# Nanobody variants against a helical face of ComFB

This site on competence protein ComFB, from the Terrabacteria group, posed a problem of mixed chemistry. Its helices carried nonpolar residues such as L17, F20, F63 and L72 among charged ones such as E11, E12, K15, R59 and D60. A binder had to cover nonpolar surface without stripping water from charges it could not pair.

Every structure here was computed, and every effect on binding was estimated from those models rather than measured.

Target sequence: MSGIKLINVTEEIVKGLVSFLLHGVEYQTFCHCEQCEMDVNAIVLNVLPARYVTSDETRDAVFKQMSTPEYLEEINKQIIRALHIVKQYPKHL

Starting nanobody: QLQLVESGGGLVQAGGSMRLSCAASRNSRYFPMGWHRQAPGKQRELVAKIFAELTMYADSVKGRFTISRDNTKNTVYLQMNSLKVEDTAVYYCAATGASTGKEYWGQGTQVTVSS

This is the structural model for those sequences.
Amino acid sequence: MSGIKLINVTEEIVKGLVSFLLHGVEYQTFCHCEQCEMDVNAIVLNVLPARYVTSDETRDAVFKQMSTPEYLEEINKQIIRALHIVKQYPKHL
Amino acid sequence: QLQLVESGGGLVQAGGSMRLSCAASRNSRYFPMGWHRQAPGKQRELVAKIFAELTMYADSVKGRFTISRDNTKNTVYLQMNSLKVEDTAVYYCAATGASTGKEYWGQGTQVTVSS
């Protein structure tokens, strides 16, 4: 018997896309510590609408909707903005 | 827990082709996934990665290797064409948990390219 899970699909997509982009060759000079990556995630998530779901069927459908080229490009714009902010104001430990 | 199992490795002549498979133990659609390789005495390096419809490749394999995903089989593939001796390495499948940041790695599959 599995428990009911509350899942924010926007968070899944943003964290996935940030991880995909920041661990590529074009961002080798950006700080890769967990704090900087989480700061980027936070900045992006604070400007995008959440999308909470409670079933796997709805999760799959919403993920497909939100992983279109058009929506991923909008998220990428927010990621680039967040990268500039974190680069200027890092919270390194 | 996400388990990753690589298959398809082996011995191939230079100029040949080979397809690697990475089967995930559960729905892997939401995970950024990719292939890394490690040659003896060298650091592990990214080869290719995929998230949703986005792909990215190392410069050394661009145009020769293609990463793809079959979500119905929870499997990611690496098609390797025009293989060179320097492609010889252990190839690892990797995935990152979006909510946890945790990295998952397979045990690796050996690819050996002979001249």
């Amino acid at each position: 018997m599995s428990g009911i899970k509350l899942i924010n699909v926007t968070e899944e997509i943003v964290k996935g896309l940030v991880s995909f982009l920041l661990h590529g060759v074009e961002y080798q000079t950006f700080c890769h510590c967990e704090q900087c990556e989480m700061d980027v995630n936070a900045i992006v998530l604070n400007v995008l609408p959440a999308r909470y779901v409670t079933s796997d069927e709805t999760r799959d459908a919403v993920f497909k909707q939100m992983s279109t080229p058009e929506y991923l490009e909008e998220i990428n714009k927010q990621i680039i903005r967040a990268l500039h902010i974190v680069k200027q104001y890092p919270k390194h430990l | 827990q996400l388990q990753l199992v690589e298959s398809g490795g082996g011995l191939v002549q230079a100029g040949g082709s080979m397809r690697l498979s990475c089967a995930a133990s559960r729905n892997s659609r939401y995970f950024p996934m990719g292939w890394h390789r490690q040659a003896p005495g060298k650091q592990r390096e990214l080869v290719a990665k995929i998230f949703a419809e986005l792909t990215m490749y190392a410069d050394s394999v661009k145009g020769r290797f293609t990463i793809s995903r079959d979500n119905t089989k929870n499997t990611v593939y690496l098609q390797m064409n025009s293989l060179k001796v320097e492609d010889t390495a252990v190839y690892y499948c990797a995935a990152t948990g979006a909510s946890t940041g945790k990295e998952y790695w397979g045990q690796g599959t050996q690819v050996t390219v002979s001249s």

Numbering runs sequentially along each chain, with no antibody scheme. Each round edited the running best, initially the starting nanobody, and edits were carried forward only when predicted binding improved.

## Round 1: T55→Y/M56→S

In the binder's CDR2, M56 rested against target F20, while T55 only grazed it. Replacing both left predicted binding essentially unchanged. Y55 and S56 each made only marginal contact with F20, suggesting that the methionine's packing was dispensable in this pairing.

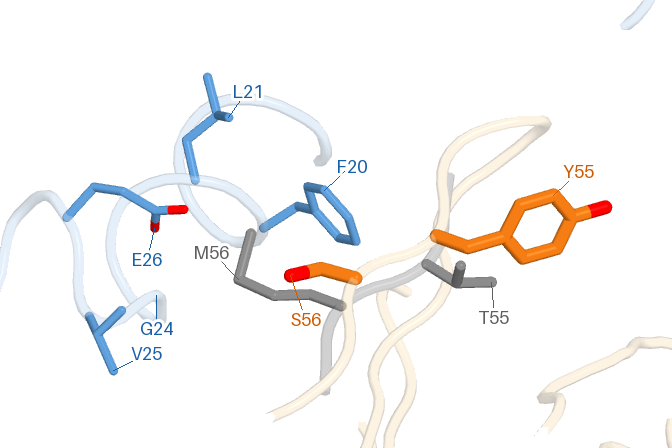
T55→Y/M56→S near target F20, G24 and V25, with old side chains in gray, new ones in orange and target residues in blue. Dashes in these pictures mark polar contacts in a single prediction; the text follows the consensus of the predictions, so the two can differ.

## Round 2: I50→P

Binder I50, in CDR2, had little contact with target F20. Proline greatly reduced predicted binding, and the complex could not be modelled with confidence. Proline restricts the backbone and lacks an amide hydrogen, so it may have distorted the segment carrying the binder's K49 and F51.

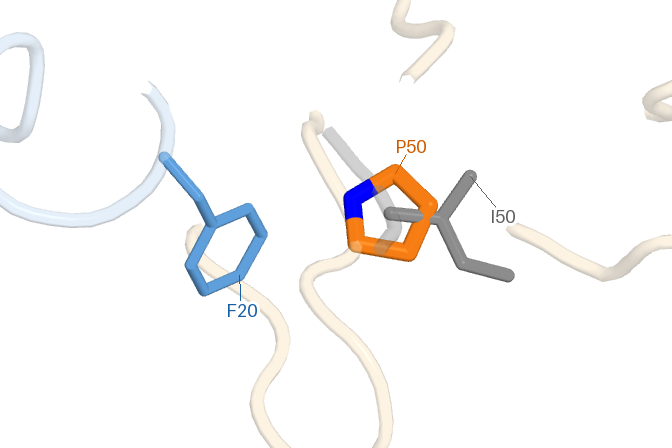
I50→P beside target F20, with the variant laid onto the earlier design's pose.

## Round 3: K49→G

The binder's K49, also in CDR2, lay against target F20 and hydrogen-bonded to the backbone of F20 and H23. Predicted binding stayed about the same with glycine. G49 lost those bonds and scarcely reached F20. The bonds may have done little more than repay the cost of taking lysine out of water.

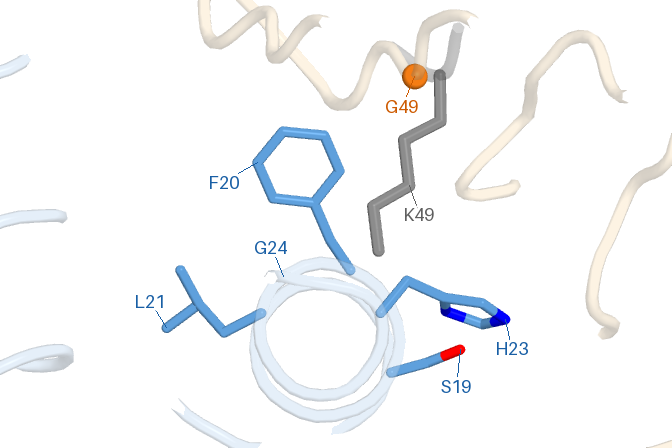
K49→G near target S19, F20 and H23.

## Round 4: P32→I

In CDR1, binder P32 sat against target G16. Isoleucine improved predicted binding, and this variant became the running best. I32 kept the G16 contact and added target S19 and F20, while binder S99 gained contact with target E12. Glycine leaves open space on a helix surface, which the larger, branched side chain probably filled more fully.

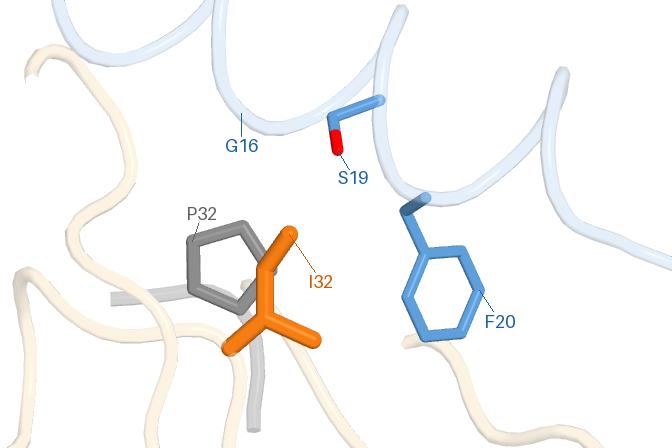
P32→I facing target G16, S19 and F20.

## Round 5: R29→S/A52→I

Binder R29 in CDR1 leaned on target F63, and A52 in CDR2 just brushed target S67 and L72. The pair made no real difference to predicted binding. I52 packed against F63, S67 and L72, whereas S29 nearly lost touch with F63. A gain and a loss may have cancelled, though neither edit was isolated.

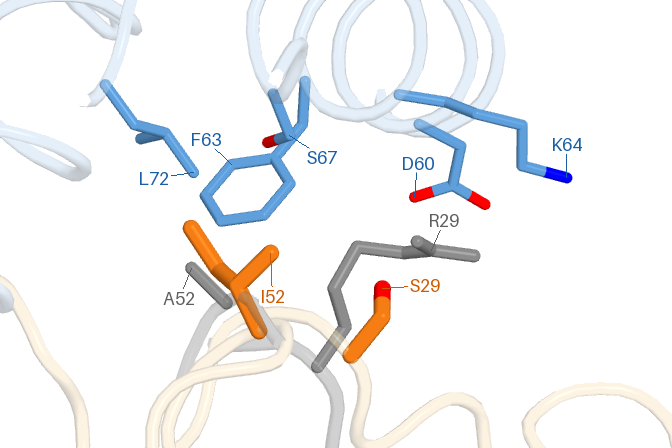
R29→S/A52→I near target F63, S67 and L72.

## Round 6: Y30→M

The ring of binder Y30, in CDR1, contacted target R59 and F63, and the residue hydrogen-bonded to the side chain and backbone of target D60. With methionine, predicted binding held steady. M30 packed against R59, D60 and F63 without those bonds, and binder I32 lost its contact with target G16. Nonpolar bulk appeared sufficient at position 30.

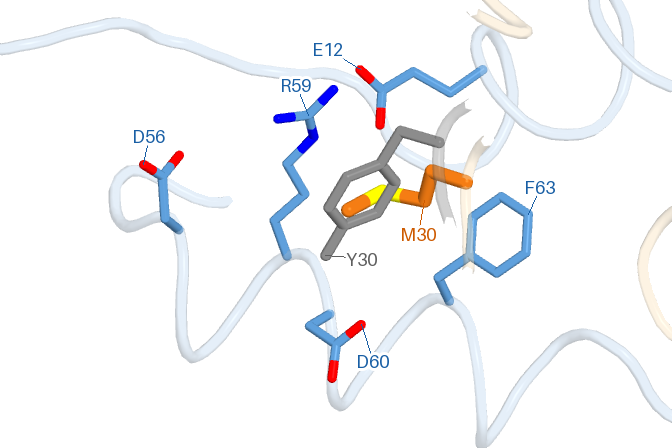
Y30→M beside target R59, D60 and F63.

## Round 7: R29→L/K49→L

Binder R29 touched target F63, while K49 packed against target F20 and bonded to the backbone of F20 and H23. Predicted binding fell sharply with leucine at both positions, and no reliable pose emerged. Each residue had been replaced earlier without harm, so lost contacts alone did not explain this. Leucine's shape or the removal of both positive charges might have been responsible.

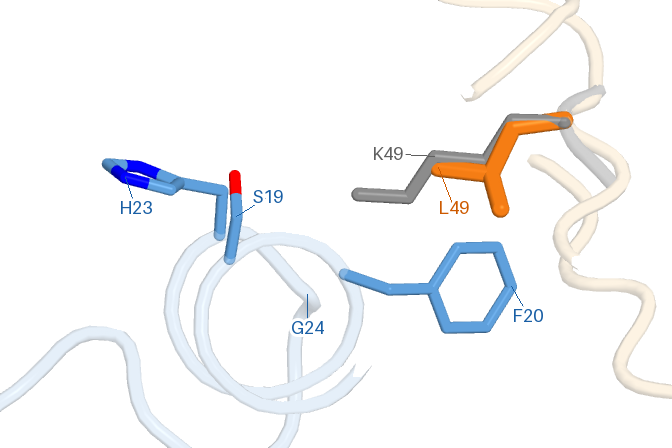
K49→L near target F20 and H23, with the variant superimposed on the earlier design's pose.

## Round 8: F51→N

Binder F51, in CDR2, nestled among target G16, L17, F20 and F63. Asparagine caused a large reduction in predicted binding and left the nanobody's placement uncertain. A small polar amide was probably a poor substitute for an aromatic ring in this nonpolar patch between helices.

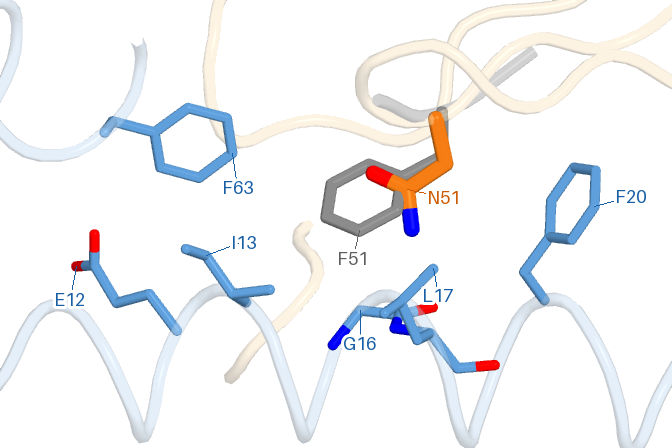
F51→N among target G16, L17, F20 and F63.

## Round 9: Y30→F

This edit removed the hydroxyl from binder Y30, which hydrogen-bonded to target D60 and lay against R59 and F63. Predicted binding was effectively unchanged. F30 packed against all of those residues, supporting the inference that the hydrogen bonds added little on balance.

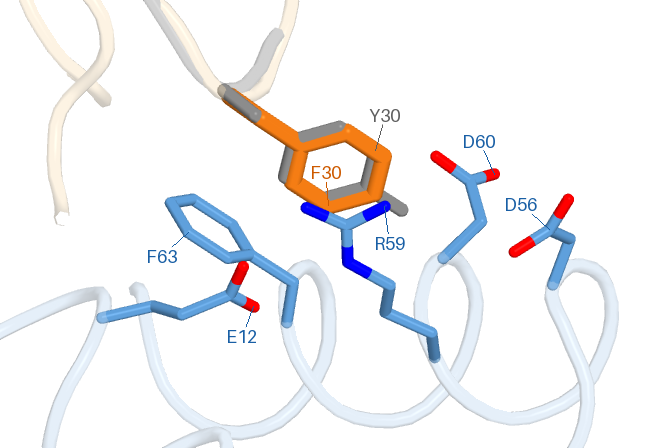
Y30→F near target R59, D60 and F63.

## Round 10: L54→I

In CDR2, binder L54 made contact with target F20. Its isomer gave much the same predicted binding. I54 retained F20 and also reached target L72, so either aliphatic shape seemed to fit, with no evident benefit from the added contact.

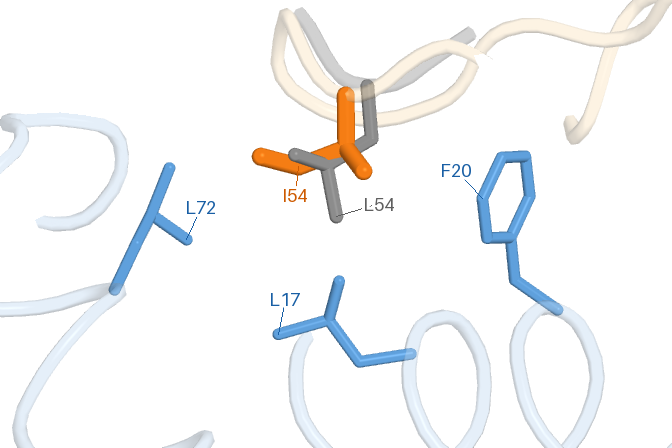
L54→I beside target L17, F20 and L72.

## Round 11: F51→Q/A98→E

Binder F51 occupied the patch formed by target G16, L17, F20 and F63, while A98 in CDR3 skimmed target E12, K15 and G16. Together the edits severely reduced predicted binding, and modelling gave no dependable complex. Loss of the ring was a likely cause, given round 8, although glutamate near target E12 could also have contributed.

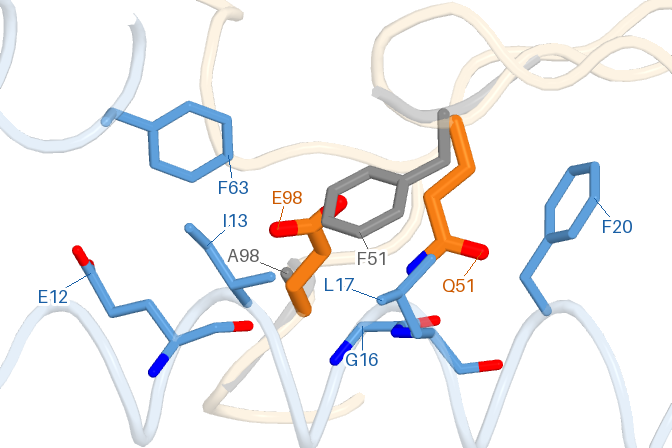
F51→Q/A98→E near target E12, G16, F20 and F63, with the variant overlaid on the earlier design's pose.

## Round 12: S99→D

The binder's S99, in CDR3, lay against target E12. Aspartate left predicted binding about where it was. D99 brought its negative charge close to that of target E11, and exposure to water may have softened the repulsion.

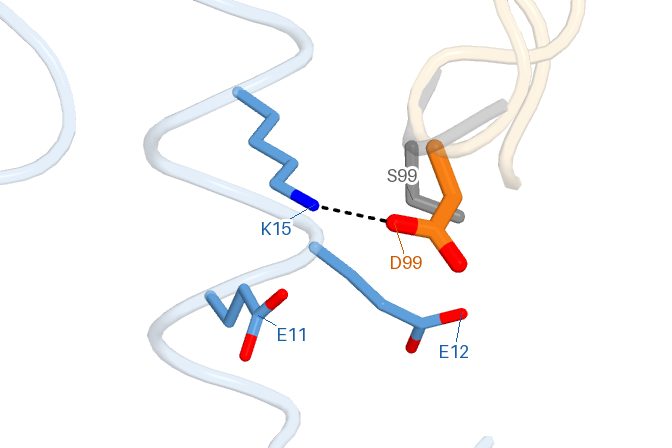
S99→D near target E11, E12 and K15.

## Round 13: S99→V

Binder S99, touching target E12, was next exchanged for a small nonpolar residue. No clear change in predicted binding followed. V99 still packed only against E12, and binder K49 lost its bond to the backbone of target H23. Valine was perhaps too short to find new partners.

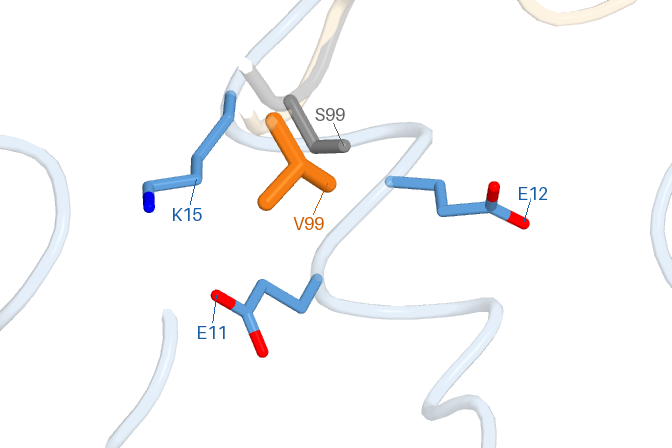
S99→V beside target E11, E12 and K15.

## Round 14: K49→R

Binder K49 contacted target F20 and bonded to the backbone of F20 and H23. Predicted binding was similar with arginine. R49 preserved these interactions and added packing against H23. As glycine had also been tolerated, contacts from this side chain seemed to contribute little.

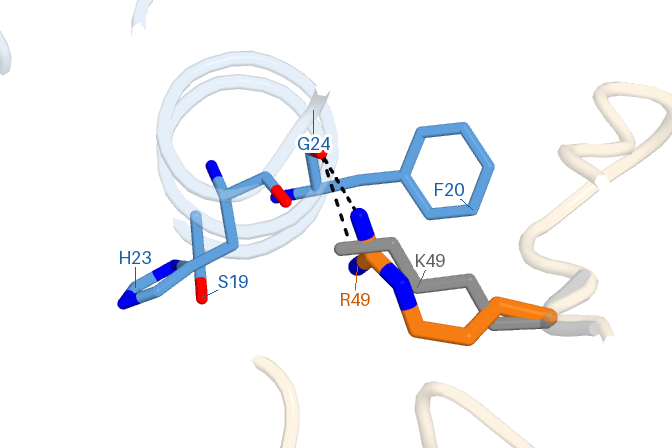
K49→R facing target F20 and H23.

## Round 15: S99→L

Leucine replaced binder S99, whose packing partner was target E12. Predicted binding improved, and the edit joined P32→I in the running best. L99 packed against target I7, E11 and E12, and its backbone hydrogen-bonded to target K15. Binder Y30 also gained contact with target E12, and binder L54 with target L72. Leucine's longer reach probably let it cover I7 and the glutamates' carbon stems where valine and aspartate could not.

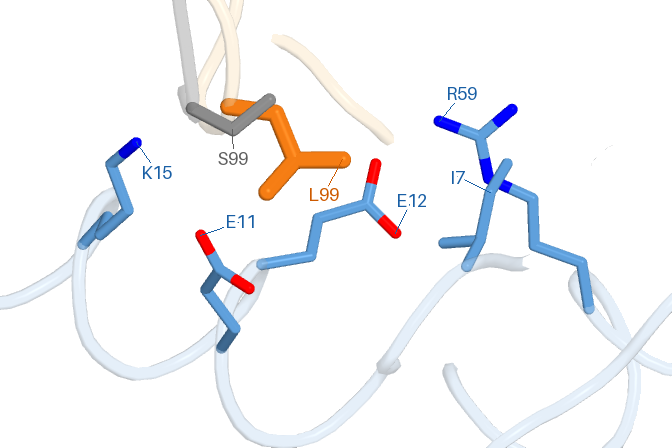
S99→L among target I7, E11, E12 and K15.

## Round 16: L54→I/L99→F

Binder L54 now touched target F20 and L72, while L99 covered target I7, E11 and E12 and bonded to K15. The double edit reduced predicted binding by a wide margin. I54 kept its partners, but F99 packed only against K15, without the backbone bond, and binder Y30 lost target E12. Since L54→I had been neutral in an earlier background, a poorly fitting ring at position 99 was the likelier cause, though it was not tested alone.

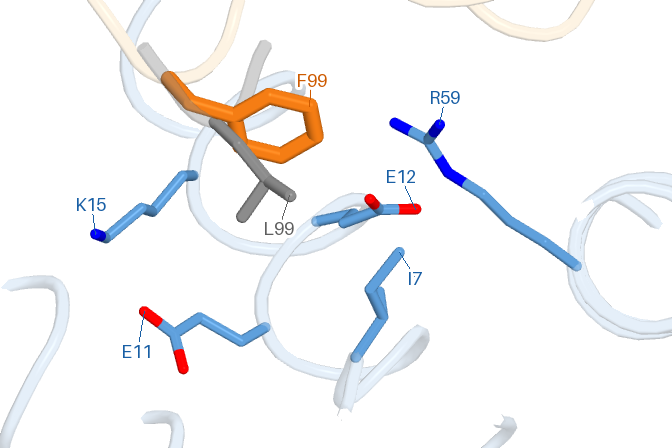
L99→F near target I7, E11, E12 and K15.

## Round 17: Y30→F/A52→I

Binder Y30 contacted target E12, R59 and F63 and hydrogen-bonded to D60, while A52 hardly reached target S67 and L72. This combination improved predicted binding, and both edits entered the running best. F30 packed against target E12, R59, D60 and F63, and I52 against F63 and L72. Binder F51 lost contact with target I13, as did binder L54 with L72.

Fuller nonpolar coverage of target F63 may have helped. Both edits had appeared in neutral variants, however, so the gain could have depended on their pairing, on binder L99 or on retaining binder R29.

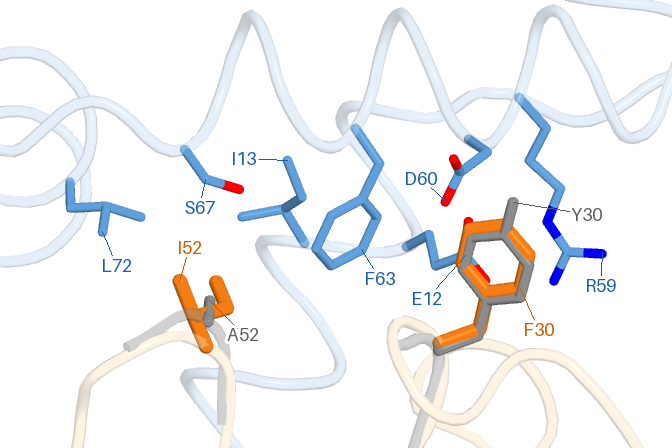
Y30→F/A52→I near target E12, D60, F63 and L72.

## Round 18: N27→R

In CDR1, binder N27 hydrogen-bonded to target D60. Arginine left predicted binding practically unchanged, although R27 packed against D60 and formed a salt bridge with it. The cost of desolvating and ordering a long side chain may have offset the attraction.

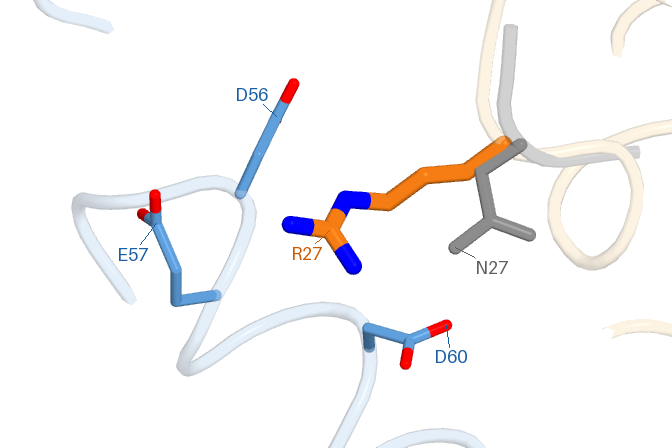
N27→R beside target D56, E57 and D60.

## Round 19: I32→R

Binder I32 covered target G16, S19 and F20. Predicted binding dropped steeply with arginine. R32 touched the same residues, while binder K49 lost its bond to the backbone of target F20. That bond had been dispensable in round 3, so crowding or burial of a charge was the more plausible explanation.

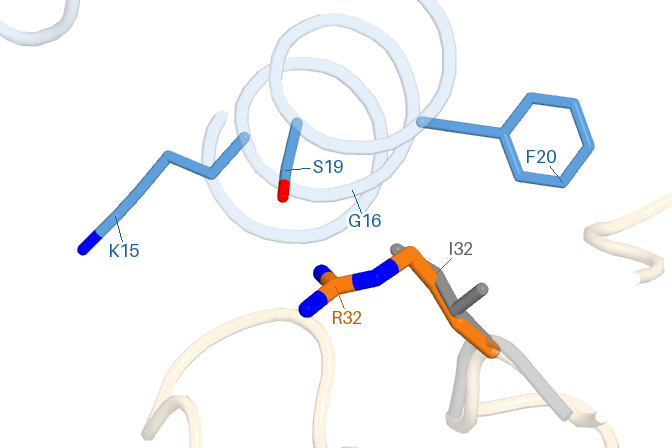
I32→R facing target K15, G16, S19 and F20.

## The final design: Y30→F/P32→I/A52→I/S99→L

The round 17 variant was the best overall. Its predicted binding was greatly improved over the start, and its interface was modelled with confidence.

Final nanobody: QLQLVESGGGLVQAGGSMRLSCAASRNSRFFIMGWHRQAPGKQRELVAKIFIELTMYADSVKGRFTISRDNTKNTVYLQMNSLKVEDTAVYYCAATGALTGKEYWGQGTQVTVSS

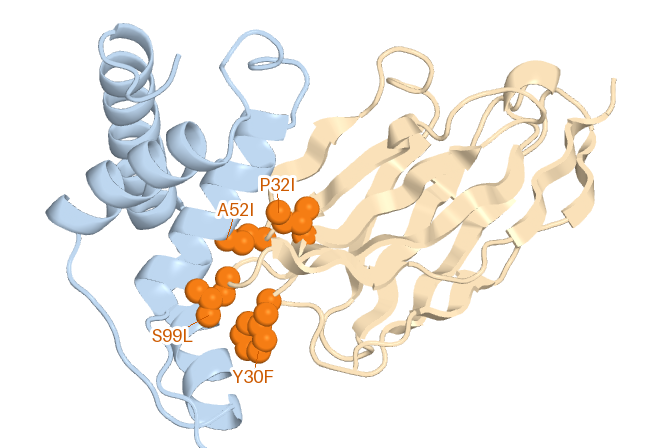
The whole final complex, with the target in pale blue, the binder in pale orange and side chains that differ from the start as orange spheres.

## What this target wants from a binder

The predictions favored well-fitted nonpolar side chains across the CDRs. At the center, they favored aromatic F51 against target G16, L17, F20 and F63, with isoleucine at binder position 32 over target G16, S19 and F20. Leucine was the best residue tried at position 99, reaching target I7. Binder F30 and I52 were favored together around target F63, with R29 retained.

Polar contacts from binder positions 27, 30 and 49 could be exchanged or, at 30 and 49, removed with little predicted effect. The models argued against a polar amide at 51, arginine at 32 and proline at 50. They also disfavored paired leucines at 29 and 49 and, less certainly, an aromatic ring at 99.